Mutating a minibinder against gluconokinase

The target is gluconokinase from an unclassified Maricaulis.

Target sequence: MARLVVIMGVSGSGKSTLAGALAEQTGWPYLEADDFHPPENVRKMTAGQTLTDADREGWIRAMRRAIEALSDHTVIATCSALNETVRGWLVDGLDRDVSWCWLKLDETTARERVQSRAGHYMPTALVRSQFEALDPPAAAWQLDATLPLAHTLNAMKTRLLAPAAR

Starting binder: MRIKLILGNDRGDLHVVRVRELEGVPPAERYVVDVLPIRNGAVRFERRRMDEADARAAAARALQTPGLELQFKEVR

Backbone model:
């Protein structure tokens, strides 16, 4: 059965860094949800406007179509995927087994990481709103986002490359 | 050096290019370049290691993709 590995979590959890390293070592394609915003969403966000539920649905369904077009056995996706509505748009009826990997991080550490990014000021309210929205799936594999990348990457490879998981 | 380019149009075509520098790797393979074109619903994905000159050339070619407009550019 083909699979989708979703690396989920709040801003600052390291989703893109982990996904990039995993893809590099495995050769698996990796898709970032943020890359699939239609141009209108990009213009709204650049102008400081919030996205509506319809805007978010269009965004996630665009990523979903890209996943469906890939024939690779394993596809890696990064998506905040904070609540069941977003997760439903992404995976409901998908012809792939879905593995949710939640990069777990507390709000204080997330705020520190977001604030330390070069060249950007990030409002504290953005971090808080993500934690307020966070409702992780019960079946998510929880990974500690404070551990070194090498530790988390090795854990993922061990689990995802094991014979029973192939 | 890191580069990220997203080009697209109103028809849903998309071209994502990501360039990342690897630490401790000889110059000939120091850069990982991911290329994800989506055109007319078809999706392809390619990942290669290359040197800096080739990685910059790949990014430059992506900027010249006909029918797409630059939506996002990051160069570090």
């Amino acid at each position: 059965m083909a699979r989708l590995v979703v690396i989920m979590g709040v801003s600052g959890s390291g989703k893109s860094t982990l996904a990039g390293a995993l893809a590099e070592q495995t050769g698996w394609p990796y898709l970032e949800a943020d890359d699939f915003h239609p141009p209108e969403n990009v213009r709204k966000m650049t102008a400081g406007q919030t996205l509506t539920d319809a805007d978010r649905e269009g965004w996630i369904r665009a990523m979903r179509r890209a996943i469906e077009a890939l024939s690779d056995h394993t596809v890696i996706a990064t998506c905040s995927a904070l609540n069941e509505t977003v997760r439903g748009w992404l995976v409901d009826g998908l012809d792939r087994d879905v593995s949710w990997c939640w990069l777990k991080l507390d709000e204080t550490t997330a705020r520190e990481r977001v604030q330390s990014r070069a060249g950007h000021y990030m409002p504290t309210a953005l971090v808080r709103s993500q934690f307020e929205a966070l409702d992780p799936p019960a079946a998510a594999w929880q990974l500690d986002a404070t551990l070194p990348l090498a530790h988390t990457l090795n854990a993922m490879k061990t689990r995802l490359l094991a014979p029973a998981a192939r | 050096m890191r580069i990220k380019l997203i080009l697209g149009n109103d028809r849903g075509d998309l071209h994502v290019v990501r360039v990342r520098e690897l630490e401790g790797v000889p110059p000939a393979e120091r850069y990982v370049v991911d290329v994800l074109p989506i055109r007319n619903g078809a999706v392809r994905f390619e990942r290669r290691r290359m040197d800096e000159a080739d990685a910059r050339a790949a990014a430059a070619r992506a900027l010249q993709t006909p029918g797409l407009e630059l939506q996002f550019k990051e160069v570090r």

All structures and binding effects described here come from a prediction model, and none is measured in the laboratory.

The first step is L36→F in the binder's third strand, where leucine rests against the target's L31. The mutation is predicted to be harmless but no improvement, so the starting design remains the incumbent. The ring keeps the L31 contact and also reaches the target's F36. There seems to be room for a larger hydrophobic side chain, with little reward for filling it.

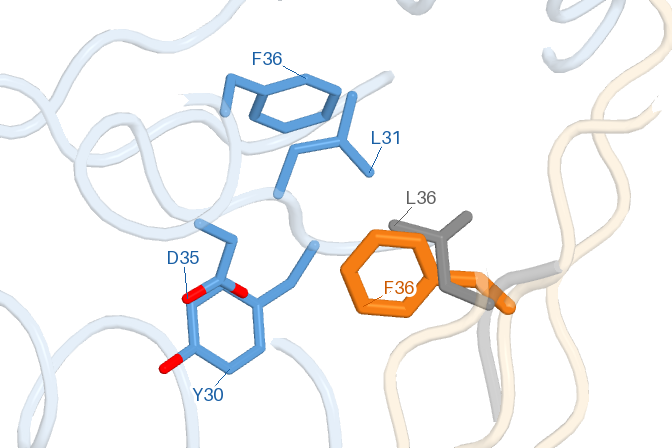
Binder mutation L36→F near target Y30, L31, D35 and F36, with the old side chain gray, the new one orange and target residues blue. These views use one predicted model apiece and draw its polar contacts as dashes; only those that persist from model to model count as bonds in the text.

Step two, L36→P, replaces the same leucine beside target L31. The predicted effect is strongly negative, and the model cannot place the binder with confidence. Proline has no amide hydrogen and restricts the backbone, so it probably disrupts a strand that accommodates both leucine and phenylalanine.

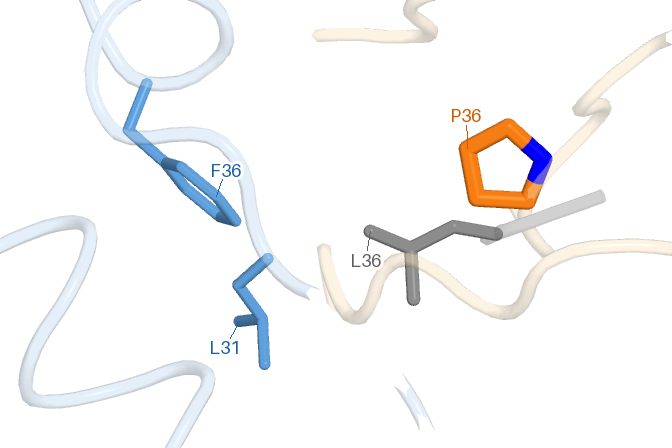
L36→P with target L31 and F36.

Step three is K4→V + R49→L. Binder K4, in the first strand, forms salt bridges with target E32 and D35, while R49, in the fourth, pairs with target E24. This variant is less likely to bind, by the model, and has no reliable pose. Hydrophobic side chains are poor partners for carboxylates, which may explain the loss, though the cost cannot be divided between the mutations.

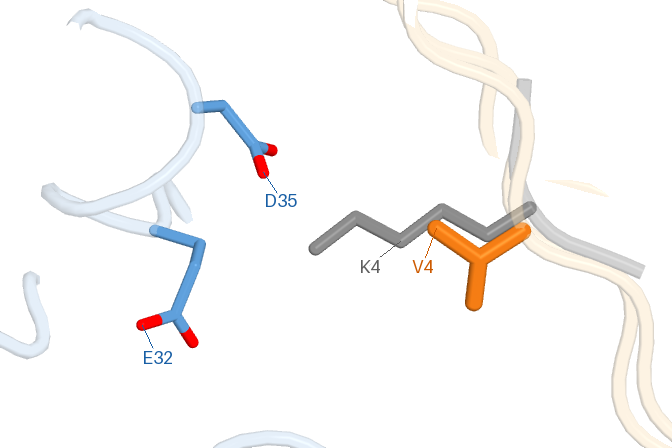
K4→V with target E32 and D35.

Next comes L14→D + F45→Y. Binder L14, in the second strand, lies against target F36, and F45, in the fourth, covers target P29. The pair is expected to hurt badly, leaving the binding mode uncertain. A charge next to an aromatic ring, close to the target's acidic D35, is a plausible cause, but the added tyrosine hydroxyl could also contribute.

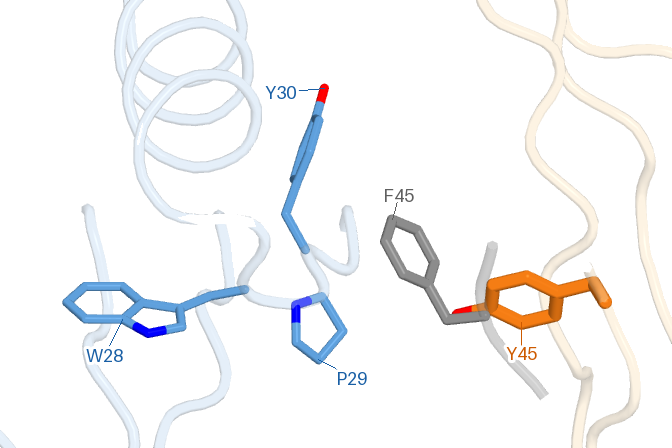
F45→Y overlaid on the incumbent's pose, with target W28, P29 and Y30.

Step five combines N9→D + R47→S. Binder N9, in the first strand, only grazes target P39. R47, in the fourth strand, lies along target A23 and E24 and hydrogen-bonds to the A23 backbone. The combination is predicted to be very harmful, and no dependable complex emerges. Serine is probably too short to replace arginine's contacts, although the new aspartate is not tested separately.

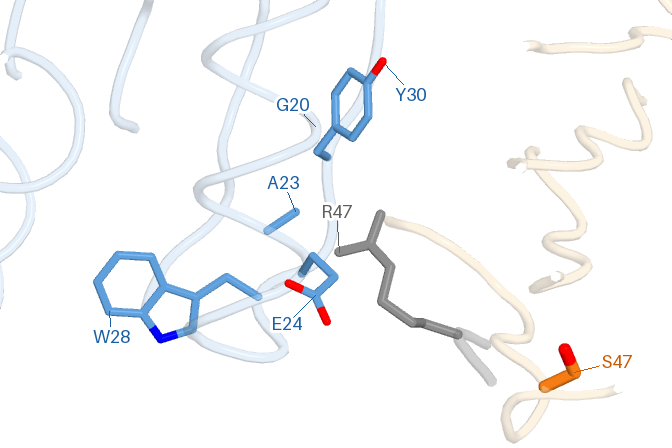
R47→S overlaid on the incumbent's pose, with target G20, A23, E24, W28 and Y30.

In step six, L14→I + R47→P alters the binder residues that meet target F36 and target A23 and E24, respectively. The predicted effect is negative, with no trustworthy placement. Isoleucine keeps the hydrophobic character, whereas proline removes a hydrogen-bond donor and suits strands poorly. That makes proline the likelier cause, but the pairing leaves it unproven.

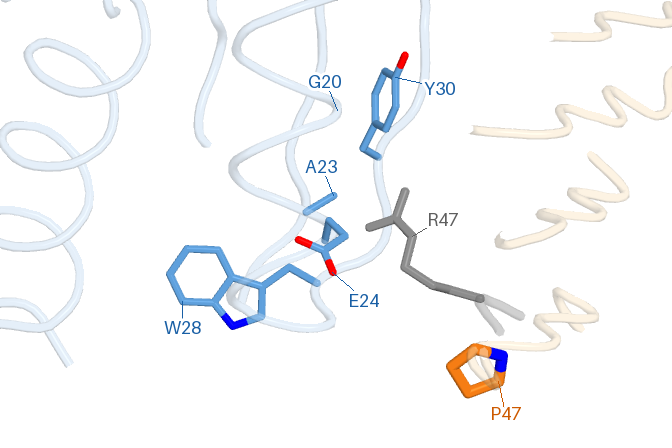
R47→P overlaid on the incumbent's pose, with target G20, A23, E24, W28 and Y30.

Step seven makes the single mutation R49→Y, at the binder arginine that pairs with target E24. By the model, the variant is much less likely to bind, and its position on the target is unresolved. Tyrosine can donate a hydrogen bond but has no positive charge, suggesting that the salt bridge matters.

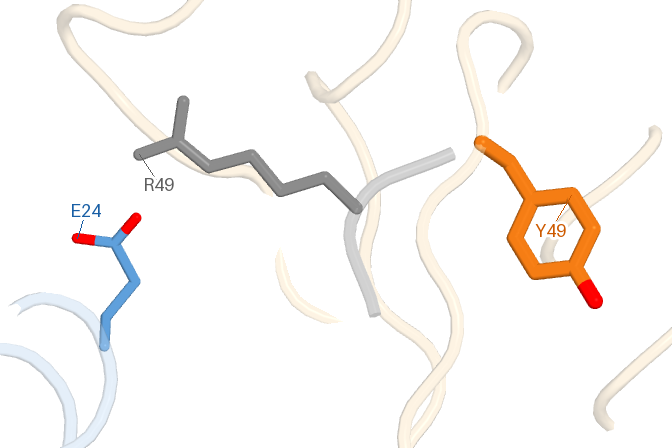
R49→Y overlaid on the incumbent's pose, with target E24.

R49→H, step eight, puts histidine in place of that same partner of target E24. It is expected to hurt severely, and the model settles on no convincing arrangement. Histidine is shorter than arginine and mostly neutral at physiological pH. Like leucine and tyrosine, it probably cannot supply the long, charged reach that E24 favors from this position.

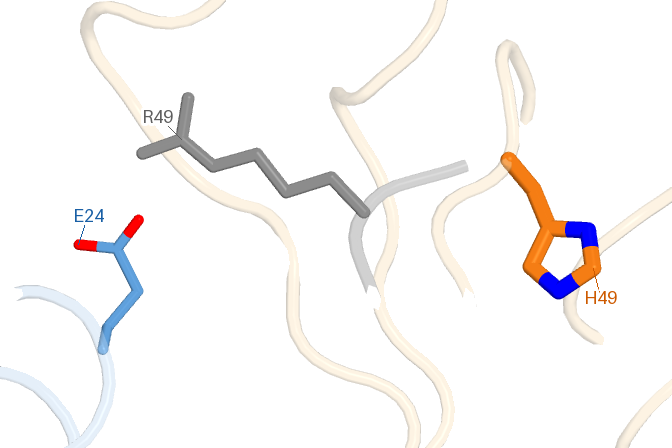
R49→H overlaid on the incumbent's pose, with target E24.

Step nine is D10→Y + R47→W. Binder D10 sits in a loop and just brushes target P39, while R47 holds the target's helix at A23 and E24. The predicted effect is large and negative, and the docking is unreliable. Both positions trade a charge for a bulky ring, and either might fit poorly.

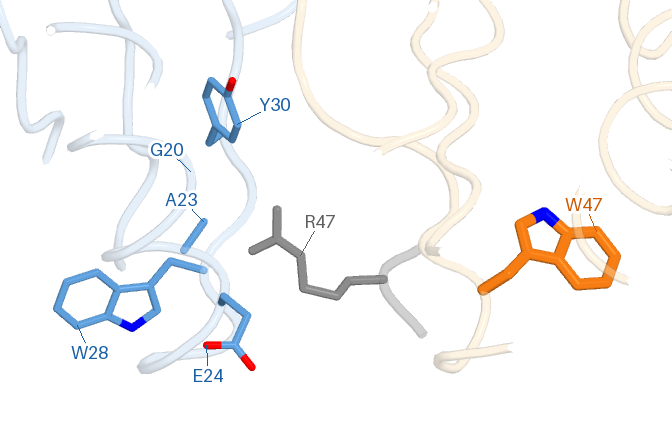
R47→W overlaid on the incumbent's pose, with target G20, A23, E24, W28 and Y30.

Step ten tries R47→V alone, again at the binder's contact with target A23 and E24. The mutation is predicted to be very harmful and yields no credible pose. Valine generally suits strands, so the likelier problem is the loss of arginine's length and its ability to donate hydrogen bonds to the target's backbone.

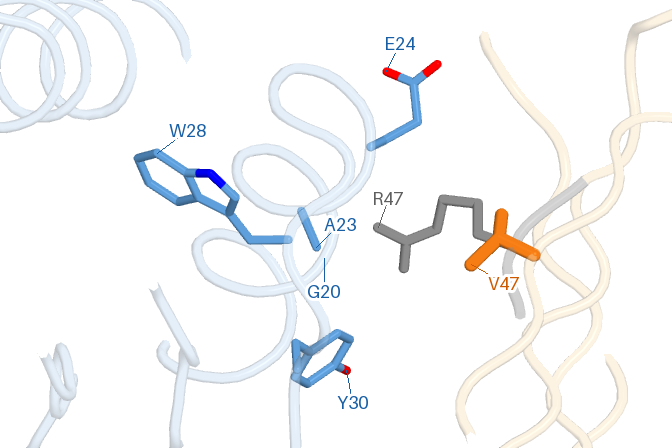
R47→V overlaid on the incumbent's pose, with target G20, A23, E24, W28 and Y30.

Step eleven isolates R47→W, changing only the binder arginine beside target A23 and E24. This is expected to hurt, though less than it does together with D10→Y, and the pose stays uncertain. Bulk evidently does not replace a flexible, charged side chain. With serine, proline, valine and tryptophan all appearing in poorer variants, the site seems to favor arginine itself.

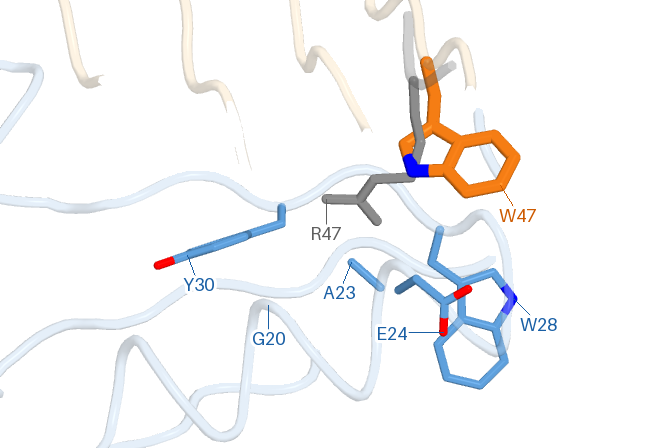
R47→W with target G20, A23, E24, W28 and Y30.

For step twelve, K4→L + L14→M changes the binder's salt-bridge partner for target E32 and D35 and its contact with target F36. The model makes this variant far less likely to bind and cannot orient it reliably. Methionine is a mild substitute for leucine, so suspicion falls on placing a hydrophobe against the acidic pair, as in step three. Neither step isolates that effect.

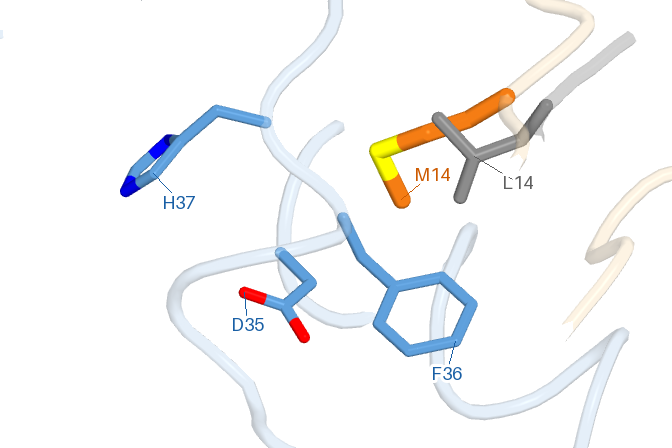
L14→M overlaid on the incumbent's pose, with target D35, F36 and H37.

Step thirteen is D10→H + R20→L. Binder D10 lightly touches target P39, and R20, in the second strand, makes only glancing contact with target G20 and E24. The pair is predicted to be highly harmful, with no well-defined complex. Such faint contacts do not explain the loss, though removing a positive charge near E24 may play a part. The starting design is still the incumbent.

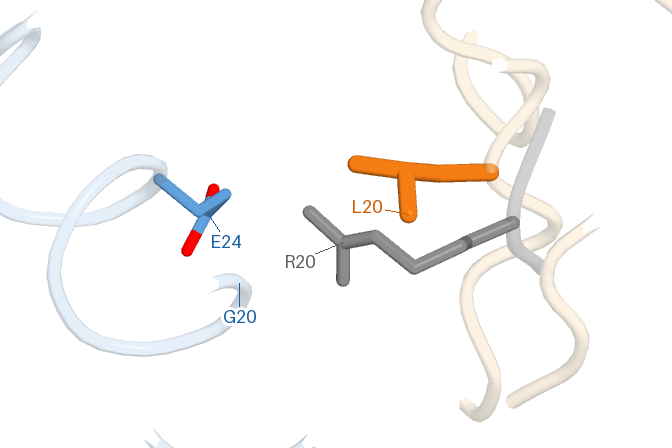
R20→L overlaid on the incumbent's pose, with target G20 and E24.

Step fourteen is I6→V in the binder's first strand, where isoleucine presses against target D35. The predicted effect is strongly positive, and the variant becomes the incumbent. Valine keeps the D35 contact, and binder Q71, in the fifth strand, gains a hydrogen bond to the backbone of target H37. Losing a methyl group may let the sheet settle closer to the target while preserving a strand-friendly branched side chain.

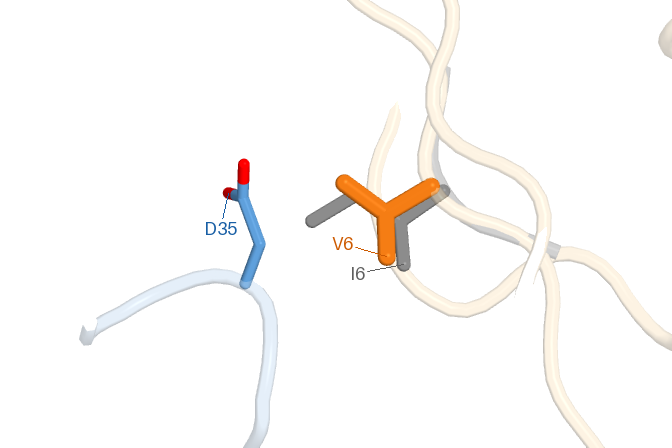
I6→V with target D35.

Step fifteen adds K4→H to the V6 design, replacing the binder lysine that bridges to target E32 and D35. The mutation is predicted to be helpful and is carried forward. The salt bridges give way to a hydrogen bond from H4 to D35. A full positive charge therefore seems unnecessary here. A compact polar group may be enough, something that valine and leucine could not offer.

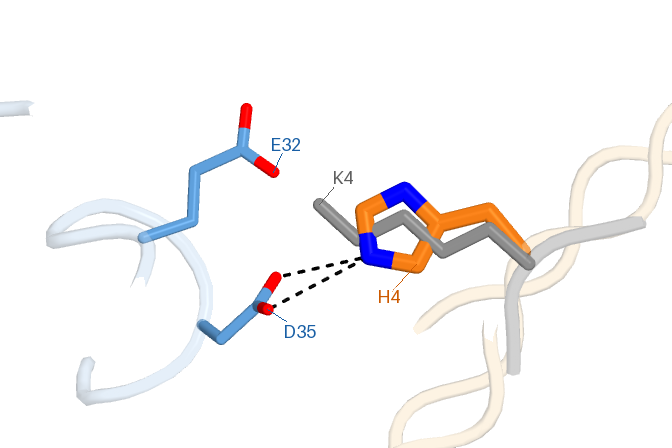
K4→H with target E32 and D35.

Step sixteen applies V32→S + Q71→M to the design carrying H4 and V6. Binder V32, in the third strand, leans on target E24, while Q71 touches target P39 and hydrogen-bonds to the H37 backbone. The result is more likely to bind, by the model, and takes over as the incumbent. S32 hydrogen-bonds to E24, and M71 gives up the backbone bond to spread over target P38, P39 and V42. Binder R20 also now meets target G20 and forms a salt bridge with E24. Each mutation plausibly matches its surroundings better, hydroxyl to carboxylate and methionine to a nonpolar patch, but neither can be credited alone.

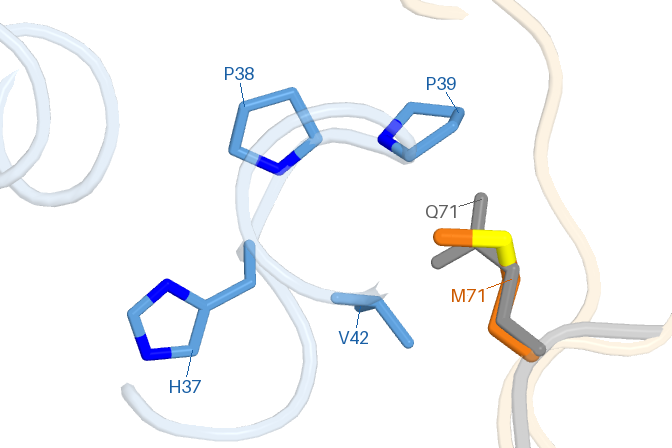
Q71→M with target H37, P38, P39 and V42.

The best design overall carries K4→H + I6→V + V32→S + Q71→M. It is predicted to bind far better than the start, with a confidently modelled interface.

Final binder: MRIHLVLGNDRGDLHVVRVRELEGVPPAERYSVDVLPIRNGAVRFERRRMDEADARAAAARALQTPGLELMFKEVR

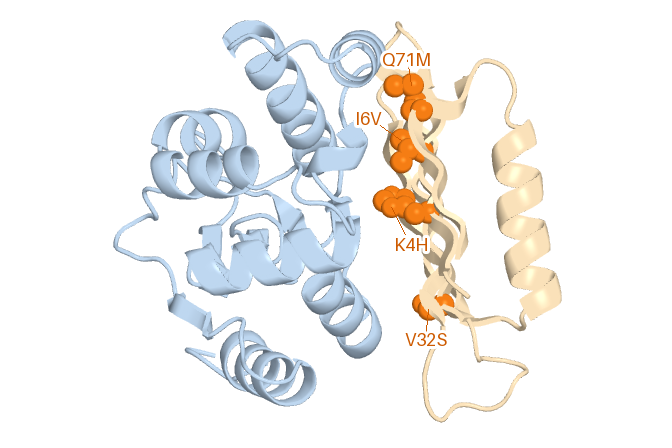
The final complex, with the target pale blue, the binder pale orange and side chains that differ from the start as orange spheres.

The predictions favor a binder that meets this target's acidic residues with polar partners. Around target E24, that means arginines at binder positions 20 and 49 and a serine at 32, with R47 hydrogen-bonding to the backbone of target A23 and W28. R47 and R49 have the firmest support, since single substitutions at either are expected to hurt. At target D35, the favored set is a histidine at binder position 4, the smaller valine at 6, and the unmutated V16 and R18, the latter providing a salt bridge and a bond to the target's Y30 backbone. Binder D10 and E69 pair with target R43 in the final model, though their value is not tested in isolation.

The nonpolar patches are best served, in these models, by hydrophobic side chains: binder L14 and I38 on target F36, leucine or phenylalanine at binder 36 on target L31, F45 on target P29 and Y30, V43 on target A66, A69 and L70, and M71 on target P38, P39 and V42. The predictions argue against proline in the contacting strands and against trading R47 or R49 for uncharged residues, whether small or aromatic. More tentatively, because the evidence comes from paired mutations, they also disfavor a hydrophobe at binder position 4 or 20 and a charge at 14.